# Side-chain replacements in a nanobody designed against an AMP-binding protein

The target is an AMP-binding protein from Burkholderiaceae, possibly a single domain of it: QVLVDFNRSEAPWPAERTVHQLFEAVVASRPEAIAVAHGQHALSYDALNRRANRIAHALIEIGVRPDQRVAISAERGIDTVAGLLGVLKAGAAYVPLDPAYPPARIEHMLRDSAPVALLTQAALADKL

The starting nanobody, numbered sequentially along its chain, is: EVQLVESGGGLVQAGGSLRLSCVASGISFDFFLFAWYRQPPGNERDWVATIMSGNTNYADSVKGRFTVSRDNAKNTLYLQMNSLEPEDTATYYCWDIPIAIWGQGTLVTVSS

Folding the sequences together gives this model.
């Protein structure tokens, strides 16, 4: 199970912050706290943020532009959280593709969303 | 922990071909986000190629000659190098982008 904890300050909350901006605020205040855990593995807010930043940079380098869509197909876990944050940090929108969906449904979703890139795990790559 | 081990380097004549491998070991192999870099003797590391789940991007100097591929069952990244030139002489490294780790490198020497 993946656990993410966002502690909020008592100050008024800005109405238009994005999810990754809220995450970055938590990193600034609690860098060493555990942000995600799955099985025997855990990452602090700082470590998760750095991993997500590297994913975002890689997406931009291959040509992903703001407001484009990136599909994510991965099992639940730390990589999925890092990938989602990476897509958001690149200024893109994510399209979640559950690996358990029938191939026809995945094909329809890909056609409708027209993502410019796909993040997937090695074990899942051949199914897509 | 996670380790990357490059292999397949060696001495090859100009115009020849060589295939490098990068095997990942340790905890599970994450997303398909890897890069190849090379360090010519006495120089800085230069970017060669990036692969993301089948999307690839190449440095201009290697486009059309180098191809990155992956064998998911073996957790192995490949760099196929064709039409090699003496300027391709370097130690080649693979790089795991999300985790930010390097392999030990494998030396490629291209003789004229």
């Amino acid at each position: 199970q993946v656990l993410v904890d966002f502690n909020r300050s008592e100050a008024p909350w800005p109405a238009e912050r994005t999810v990754h901006q809220l995450f970055e605020a938590v990193v600034a205040s609690r860098p060493e706290a555990i942000a995600v855990a799955h099985g025997q593995h855990a990452l602090s807010y700082d470590a998760l943020n750095r991993r997500a930043n590297r994913i975002a940079h890689a997406l931009i380098e291959i040509g992903v532009r703001p407001d484009q869509r990136v599909a994510i197909s991965a099992e639940r876990g730390i990589d999925t959280v890092a990938g989602l944050l990476g897509v958001l940090k690149a200024g893109a929108a994510y399209v979640p593709l559950d690996p358990a969906y029938p191939p026809a449904r995945i094909e329809h979703m890909l056609r409708d969303s027209a993502p410019v890139a796909l993040l997937t795990q090695a074990a899942l790559a051949d199914k897509l | 922990e996670v380790q990357l081990v490059e292999s397949g380097g060696g001495l090859v004549q100009a115009g020849g071909s060589l295939r490098l491998s990068c095997v990942a070991s340790g905890i599970s192999f994450d997303f398909f986000l890897f890069a190849w870099y090379r360090q010519p003797p006495g120089n800085e590391r230069d970017w060669v190629a990036t692969i993301m789940s089948g999307n690839t991007n190449y440095a201009d100097s290697v486009k059309g000659r180098f191809t990155v591929s992956r064998d998911n069952a073996k957790n192995t990244l490949y760099l196929q190098m064709n039409s090699l030139e003496p300027e391709d002489t370097a130690t080649y490294y693979c790089w795991d982008i999300p985790i930010a780790i390097w392999g030990q490198g494998t030396l490629v020497t291209v003789s004229s």

All structures and outcomes here are computational predictions rather than measurements.

## 1. P98E

The first design replaces Pro98 in the binder's CDR3 with glutamate. The proline rests against target Arg51 and Ile55 and makes a backbone hydrogen bond to Arg54. Predicted binding moves sharply downward, so the starting design remains the current lead. The variant has no reliable placement on the target. Glutamate might seem suited to the nearby arginines, but it lacks the ring that probably holds this loop in shape.

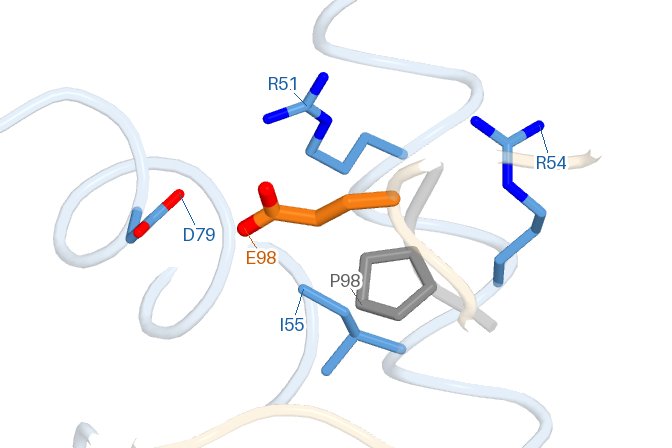
P98E laid onto the earlier pose near target Arg51, Arg54, Ile55 and Asp79, with the old side chain gray, the new one orange and target residues blue. Each close-up shows one of several predicted models, with close polar atoms joined by dashes; the text follows the consensus of the predictions, so the two can differ.

## 2. M52E

Binder Met52, in CDR2, lies against target Ala58, Leu59, Ile62 and Leu119. As far as predicted binding goes, glutamate here is strongly detrimental. No convincing complex emerges, plausibly because burying a charge among hydrophobic side chains is costly.

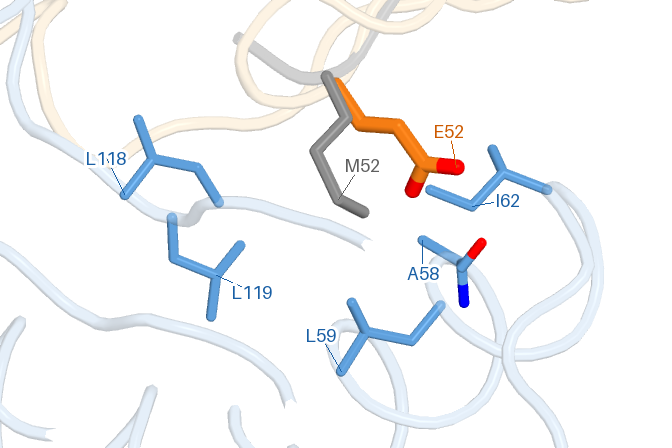
M52E laid onto the earlier pose near target Ala58, Leu59, Ile62, Leu118 and Leu119.

## 3. I97L

Binder Ile97 contacts target Arg54 and Ala58, and its backbone hydrogen-bonds to Arg54. The leucine variant looks like a far worse binder than the current lead in the prediction, and its position is uncertain. Since the two residues are isomers, shape may matter here, particularly isoleucine's branching next to the backbone.

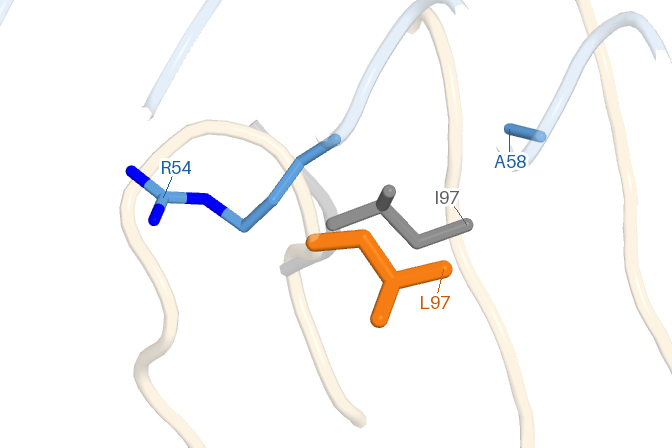
I97L laid onto the earlier pose beside target Arg54 and Ala58.

## 4. P98V

Valine replaces binder Pro98, which meets target Arg51, Arg54 and Ile55. Computed binding strength is much lower than for the current lead, and no dependable pose is found. Valine is nonpolar and close to proline in size, which again points to the ring itself.

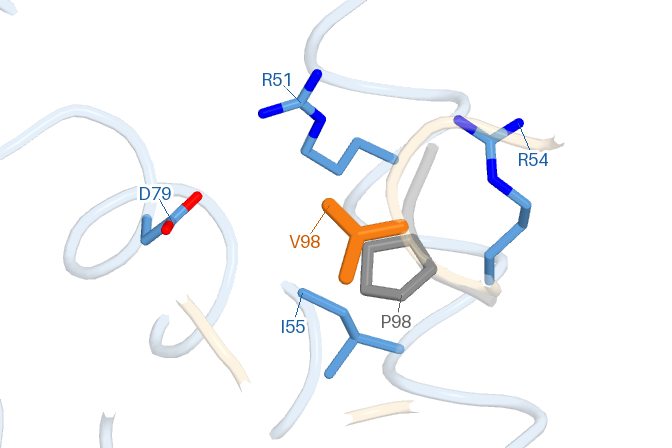
P98V with target Arg51, Arg54, Ile55 and Asp79.

## 5. F31R/P98Y

This design changes both Pro98, beside the target's Arg51–Ile55 stretch of helix, and Phe31 in the binder's CDR1. The phenylalanine is surrounded by target Ile55, Ala74, Asp79, Gly83, Leu119, Thr120 and Gln121. The double variant is predicted to underperform the current lead by a wide margin and has no settled orientation. Either a charge in that pocket or the loss of proline could be responsible.

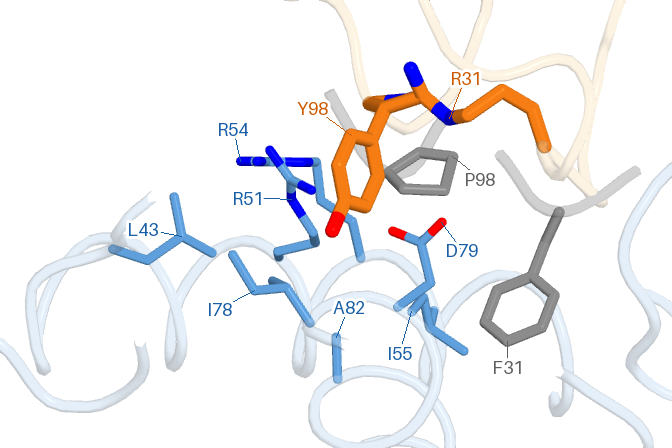
F31R/P98Y laid onto the earlier pose, with target residues including Arg51, Arg54, Ile55 and Asp79.

## 6. M52Y

Tyrosine replaces binder Met52 on the patch formed by target Ala58, Leu59, Ile62 and Leu119. The predicted binding outlook is strongly negative, with no trustworthy complex. A rigid ring tipped with a hydroxyl probably fits this aliphatic surface less well than flexible methionine does.

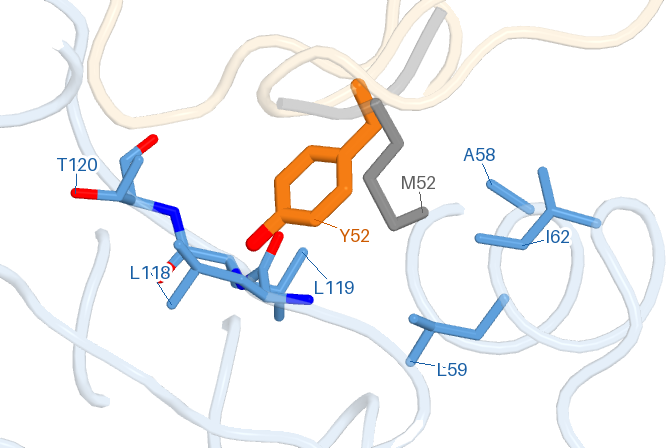
M52Y laid onto the earlier pose near target Ala58, Leu59, Ile62 and Leu118 to Thr120.

## 7. F31G

Glycine removes the side chain of binder Phe31, which reaches between target Ile55, Asp79 and Leu119. Predicted binding falls steeply, and the nanobody can no longer be placed with confidence. The ring is likely an anchor, and its removal would both empty the pocket and loosen the loop.

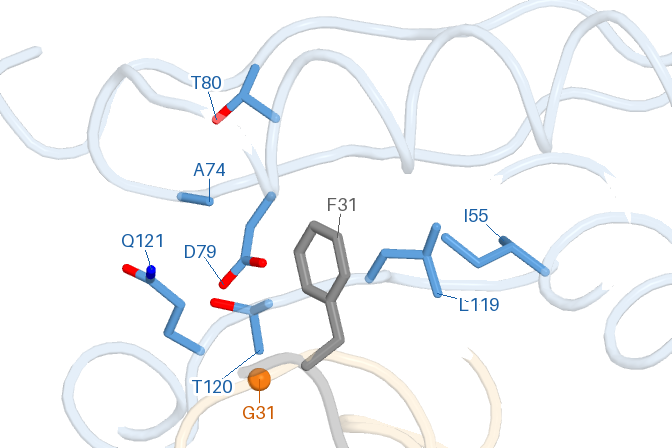
F31G with target residues including Ile55, Ala74, Asp79 and Leu119.

## 8. F29S

Binder Phe29, in CDR1, only grazes target Ala122. Replacing it with serine is predicted to be beneficial, and this design becomes the current lead. Ser29 hydrogen-bonds to target Asp79, as does the backbone of binder Asp30. A small polar residue probably suits this edge better than a large ring with little to cover.

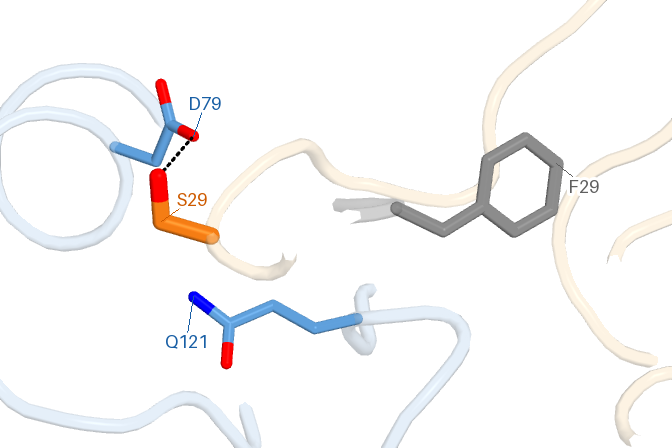
F29S near target Asp79 and Gln121, with the old binder laid onto the new pose.

## 9. P98E

Glutamate again replaces binder Pro98 beside target Arg51, Arg54 and Ile55, now with Ser29 present. The modelled variant looks like a much worse binder than the current lead. Glu98 keeps the proline's contacts but sits near the like charge of target Asp79. Binder Phe31, Leu33 and Ser53 lose contacts with target Ile72, Ala58 and Leu118, respectively. Repulsion may add to the cost of losing the ring, though it cannot explain the valine result.

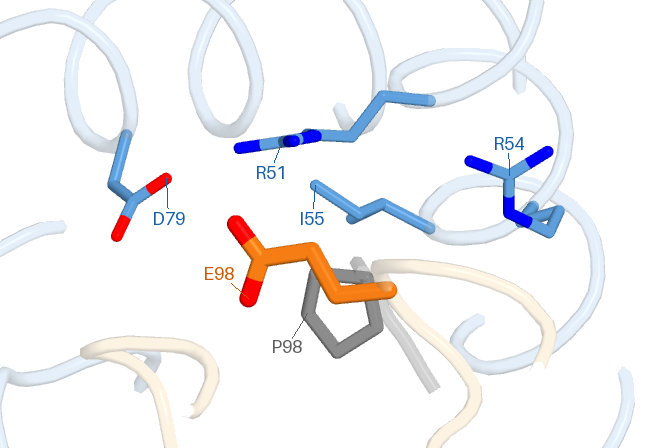
P98E with target Arg51, Arg54, Ile55 and Asp79.

## 10. A100D

Binder Ala100, in CDR3, touches target Arg54. With aspartate here, predicted binding strength is higher, and the design becomes the current lead, retaining Ser29. Asp100 still lies against Arg54, and their opposite charges may help, although no salt bridge appears between them. Elsewhere, binder Arg70 gains a salt bridge to target Asp126, while binder Ser53 loses its hydrogen bond to target Leu118.

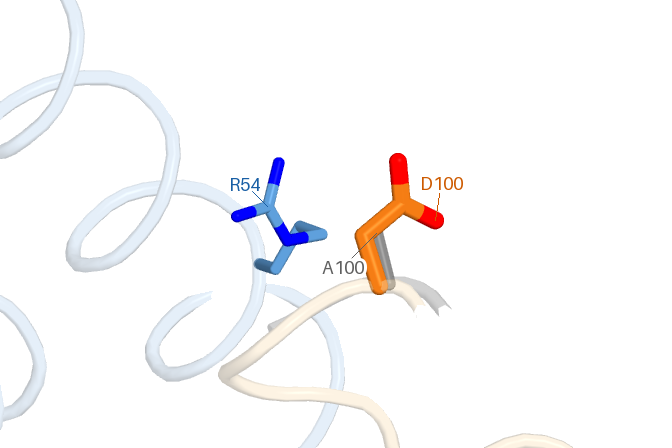
A100D beside target Arg54.

## 11. M52I

In the current lead, binder Met52 contacts target Leu59, Ile62, Ala117, Leu118 and Leu119. The design carrying isoleucine roughly matches the lead in predicted binding and is not carried forward. Ile52 covers target Ala58, Leu59 and Ile62 but does not reach the strand. Binder Ser53 regains its bond to Leu118, Phe31 shifts its contacts, and Phe32 loses a backbone bond to target Thr120. Unlike glutamate or tyrosine, another aliphatic residue seems acceptable here.

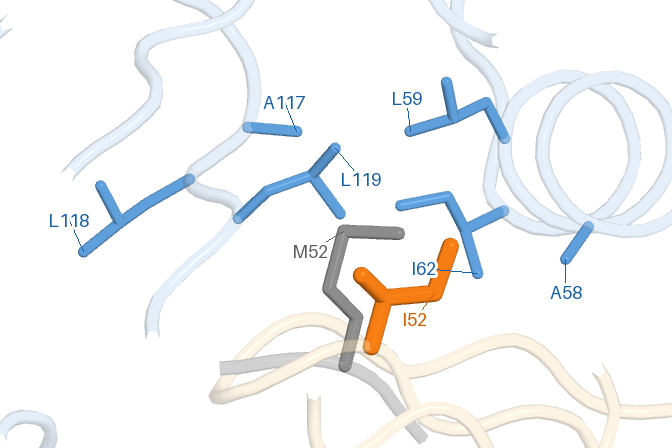
M52I with target Ala58, Leu59, Ile62 and Ala117 to Leu119.

## 12. S29M/I97W

Methionine replaces binder Ser29, which now only brushes target Gln121, and tryptophan replaces binder Ile97, which meets target Arg54 and Ala58. The computed binding outlook is very unfavorable, and no credible pose results. Tryptophan is a reasonable suspect, since even leucine is poorly tolerated at position 97, but the two effects cannot be separated.

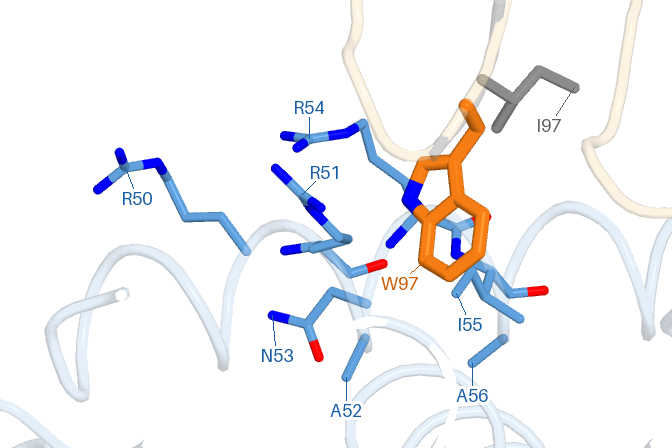
I97W laid onto the earlier pose beside target residues Arg50 to Ala56.

## 13. I99T

Binder Ile99 makes only glancing contact with target Arg51 and Arg54. Threonine moves predicted binding in neither direction, and the current lead stands. Thr99 is equally peripheral, which probably explains the tolerance. The salt bridge from binder Arg70 to target Asp126 disappears without evident cost.

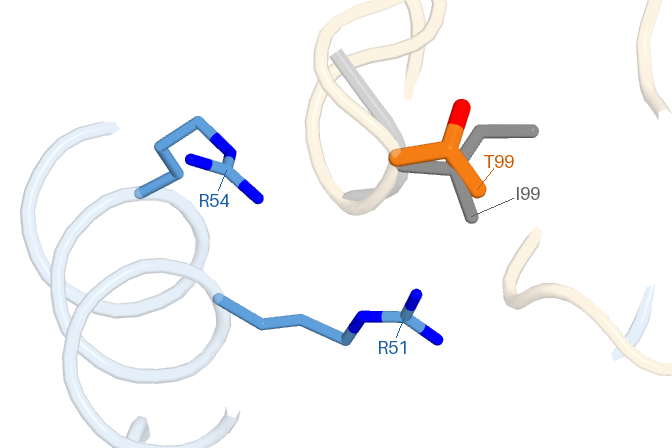
I99T near target Arg51 and Arg54.

## 14. L33F

Binder Leu33, in CDR1, sits against target Ile55 and Ala58. For predicted binding, phenylalanine here is highly detrimental. Phe33 contacts target Ile55 and Leu119, while binder Phe31 loses Ile55, Ile72 and Gly83 and picks up Thr80. The larger side chain appears to push the neighboring anchor out of its seat.

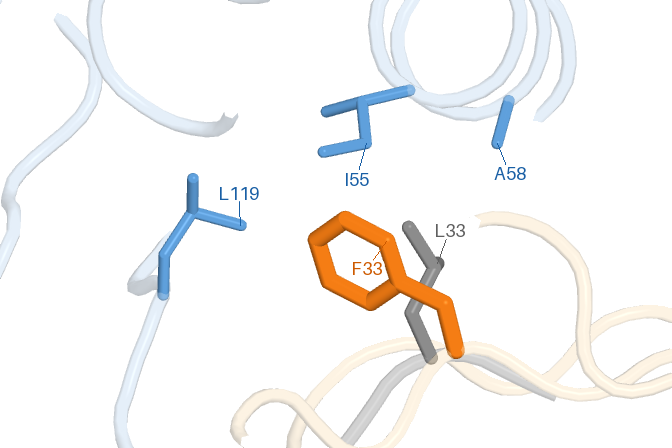
L33F with target Ile55, Ala58 and Leu119.

## 15. P98H

Histidine replaces binder Pro98 at its site against target Arg51, Arg54 and Ile55. The variant is modelled as a far worse binder than the current lead. His98 keeps Arg51 and the backbone bond to Arg54 but trades Ile55 for Asp79. Binder Met52 loses target Leu118, and the Arg70 salt bridge is absent. Acidic, aliphatic and aromatic replacements all fare badly here, consistent with a need for proline's compact, constrained shape.

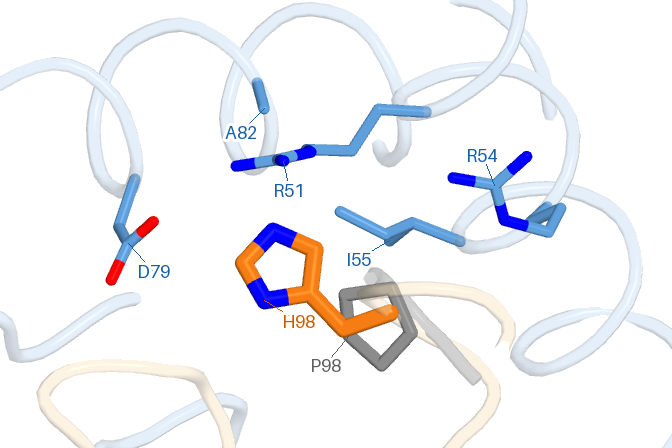
P98H with target Arg51, Arg54, Ile55, Asp79 and Ala82.

## 16. D30R/G54T

Binder Asp30 lies against the like charge of target Asp79 and shares a backbone hydrogen bond with Gln121, while binder Gly54 has no consistent target contact. With arginine and threonine in their places, predicted binding strength exceeds that of the current lead, and both are kept. Arg30 bonds backbone to backbone with target Ala122, and Thr54 still has no steady partner. Binder Ser53 recovers its bond to target Leu118, and the Arg70 salt bridge is lost. Relief of charge repulsion is a plausible cause, but neither replacement is tested alone.

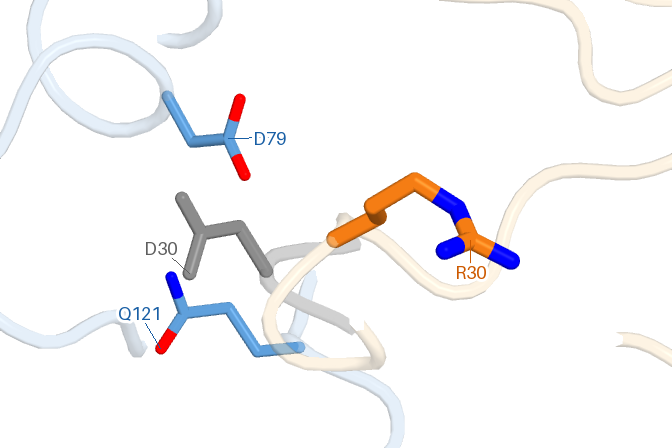
D30R near target Asp79 and Gln121.

## What the predictions favor

The best design carries F29S/D30R/G54T/A100D and has a confidently modelled interface, with predicted binding far better than at the start. Its sequence is: EVQLVESGGGLVQAGGSLRLSCVASGISSRFFLFAWYRQPPGNERDWVATIMSTNTNYADSVKGRFTVSRDNAKNTLYLQMNSLEPEDTATYYCWDIPIDIWGQGTLVTVSS

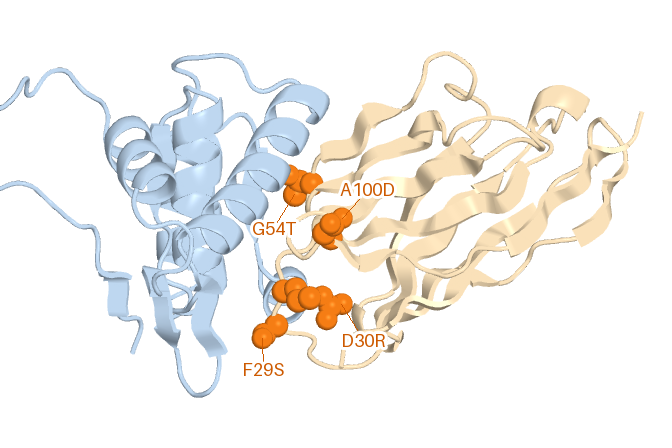
The final complex, with the target pale blue, the binder pale orange and side chains that differ from the start as orange spheres.

The predictions favor a preserved hydrophobic core. Binder Phe31 fills the pocket around target Ile55, Ile72, Ala74 and Leu119, with leucine beside it at position 33. Position 52 needs an aliphatic side chain, methionine or isoleucine, against target Leu59 and Ile62. Binder Ile97 and Pro98 fit the target helix and hydrogen-bond to Arg54 through their backbones. Binder Phe32 and Ser53 add hydrogen bonds to the backbone of the target's Leu118–Thr120 strand.

The predicted gains come at the rim, from serine at binder position 29, aspartate at 100 near target Arg54, and Arg30 and Thr54 as a pair. Position 99 also accepts threonine. The changes to avoid are removing the Phe31 ring, enlarging Leu33, putting an acidic or aromatic residue at 52, reshaping Ile97 and replacing Pro98. Acidic side chains close to target Asp79 are probably also best avoided.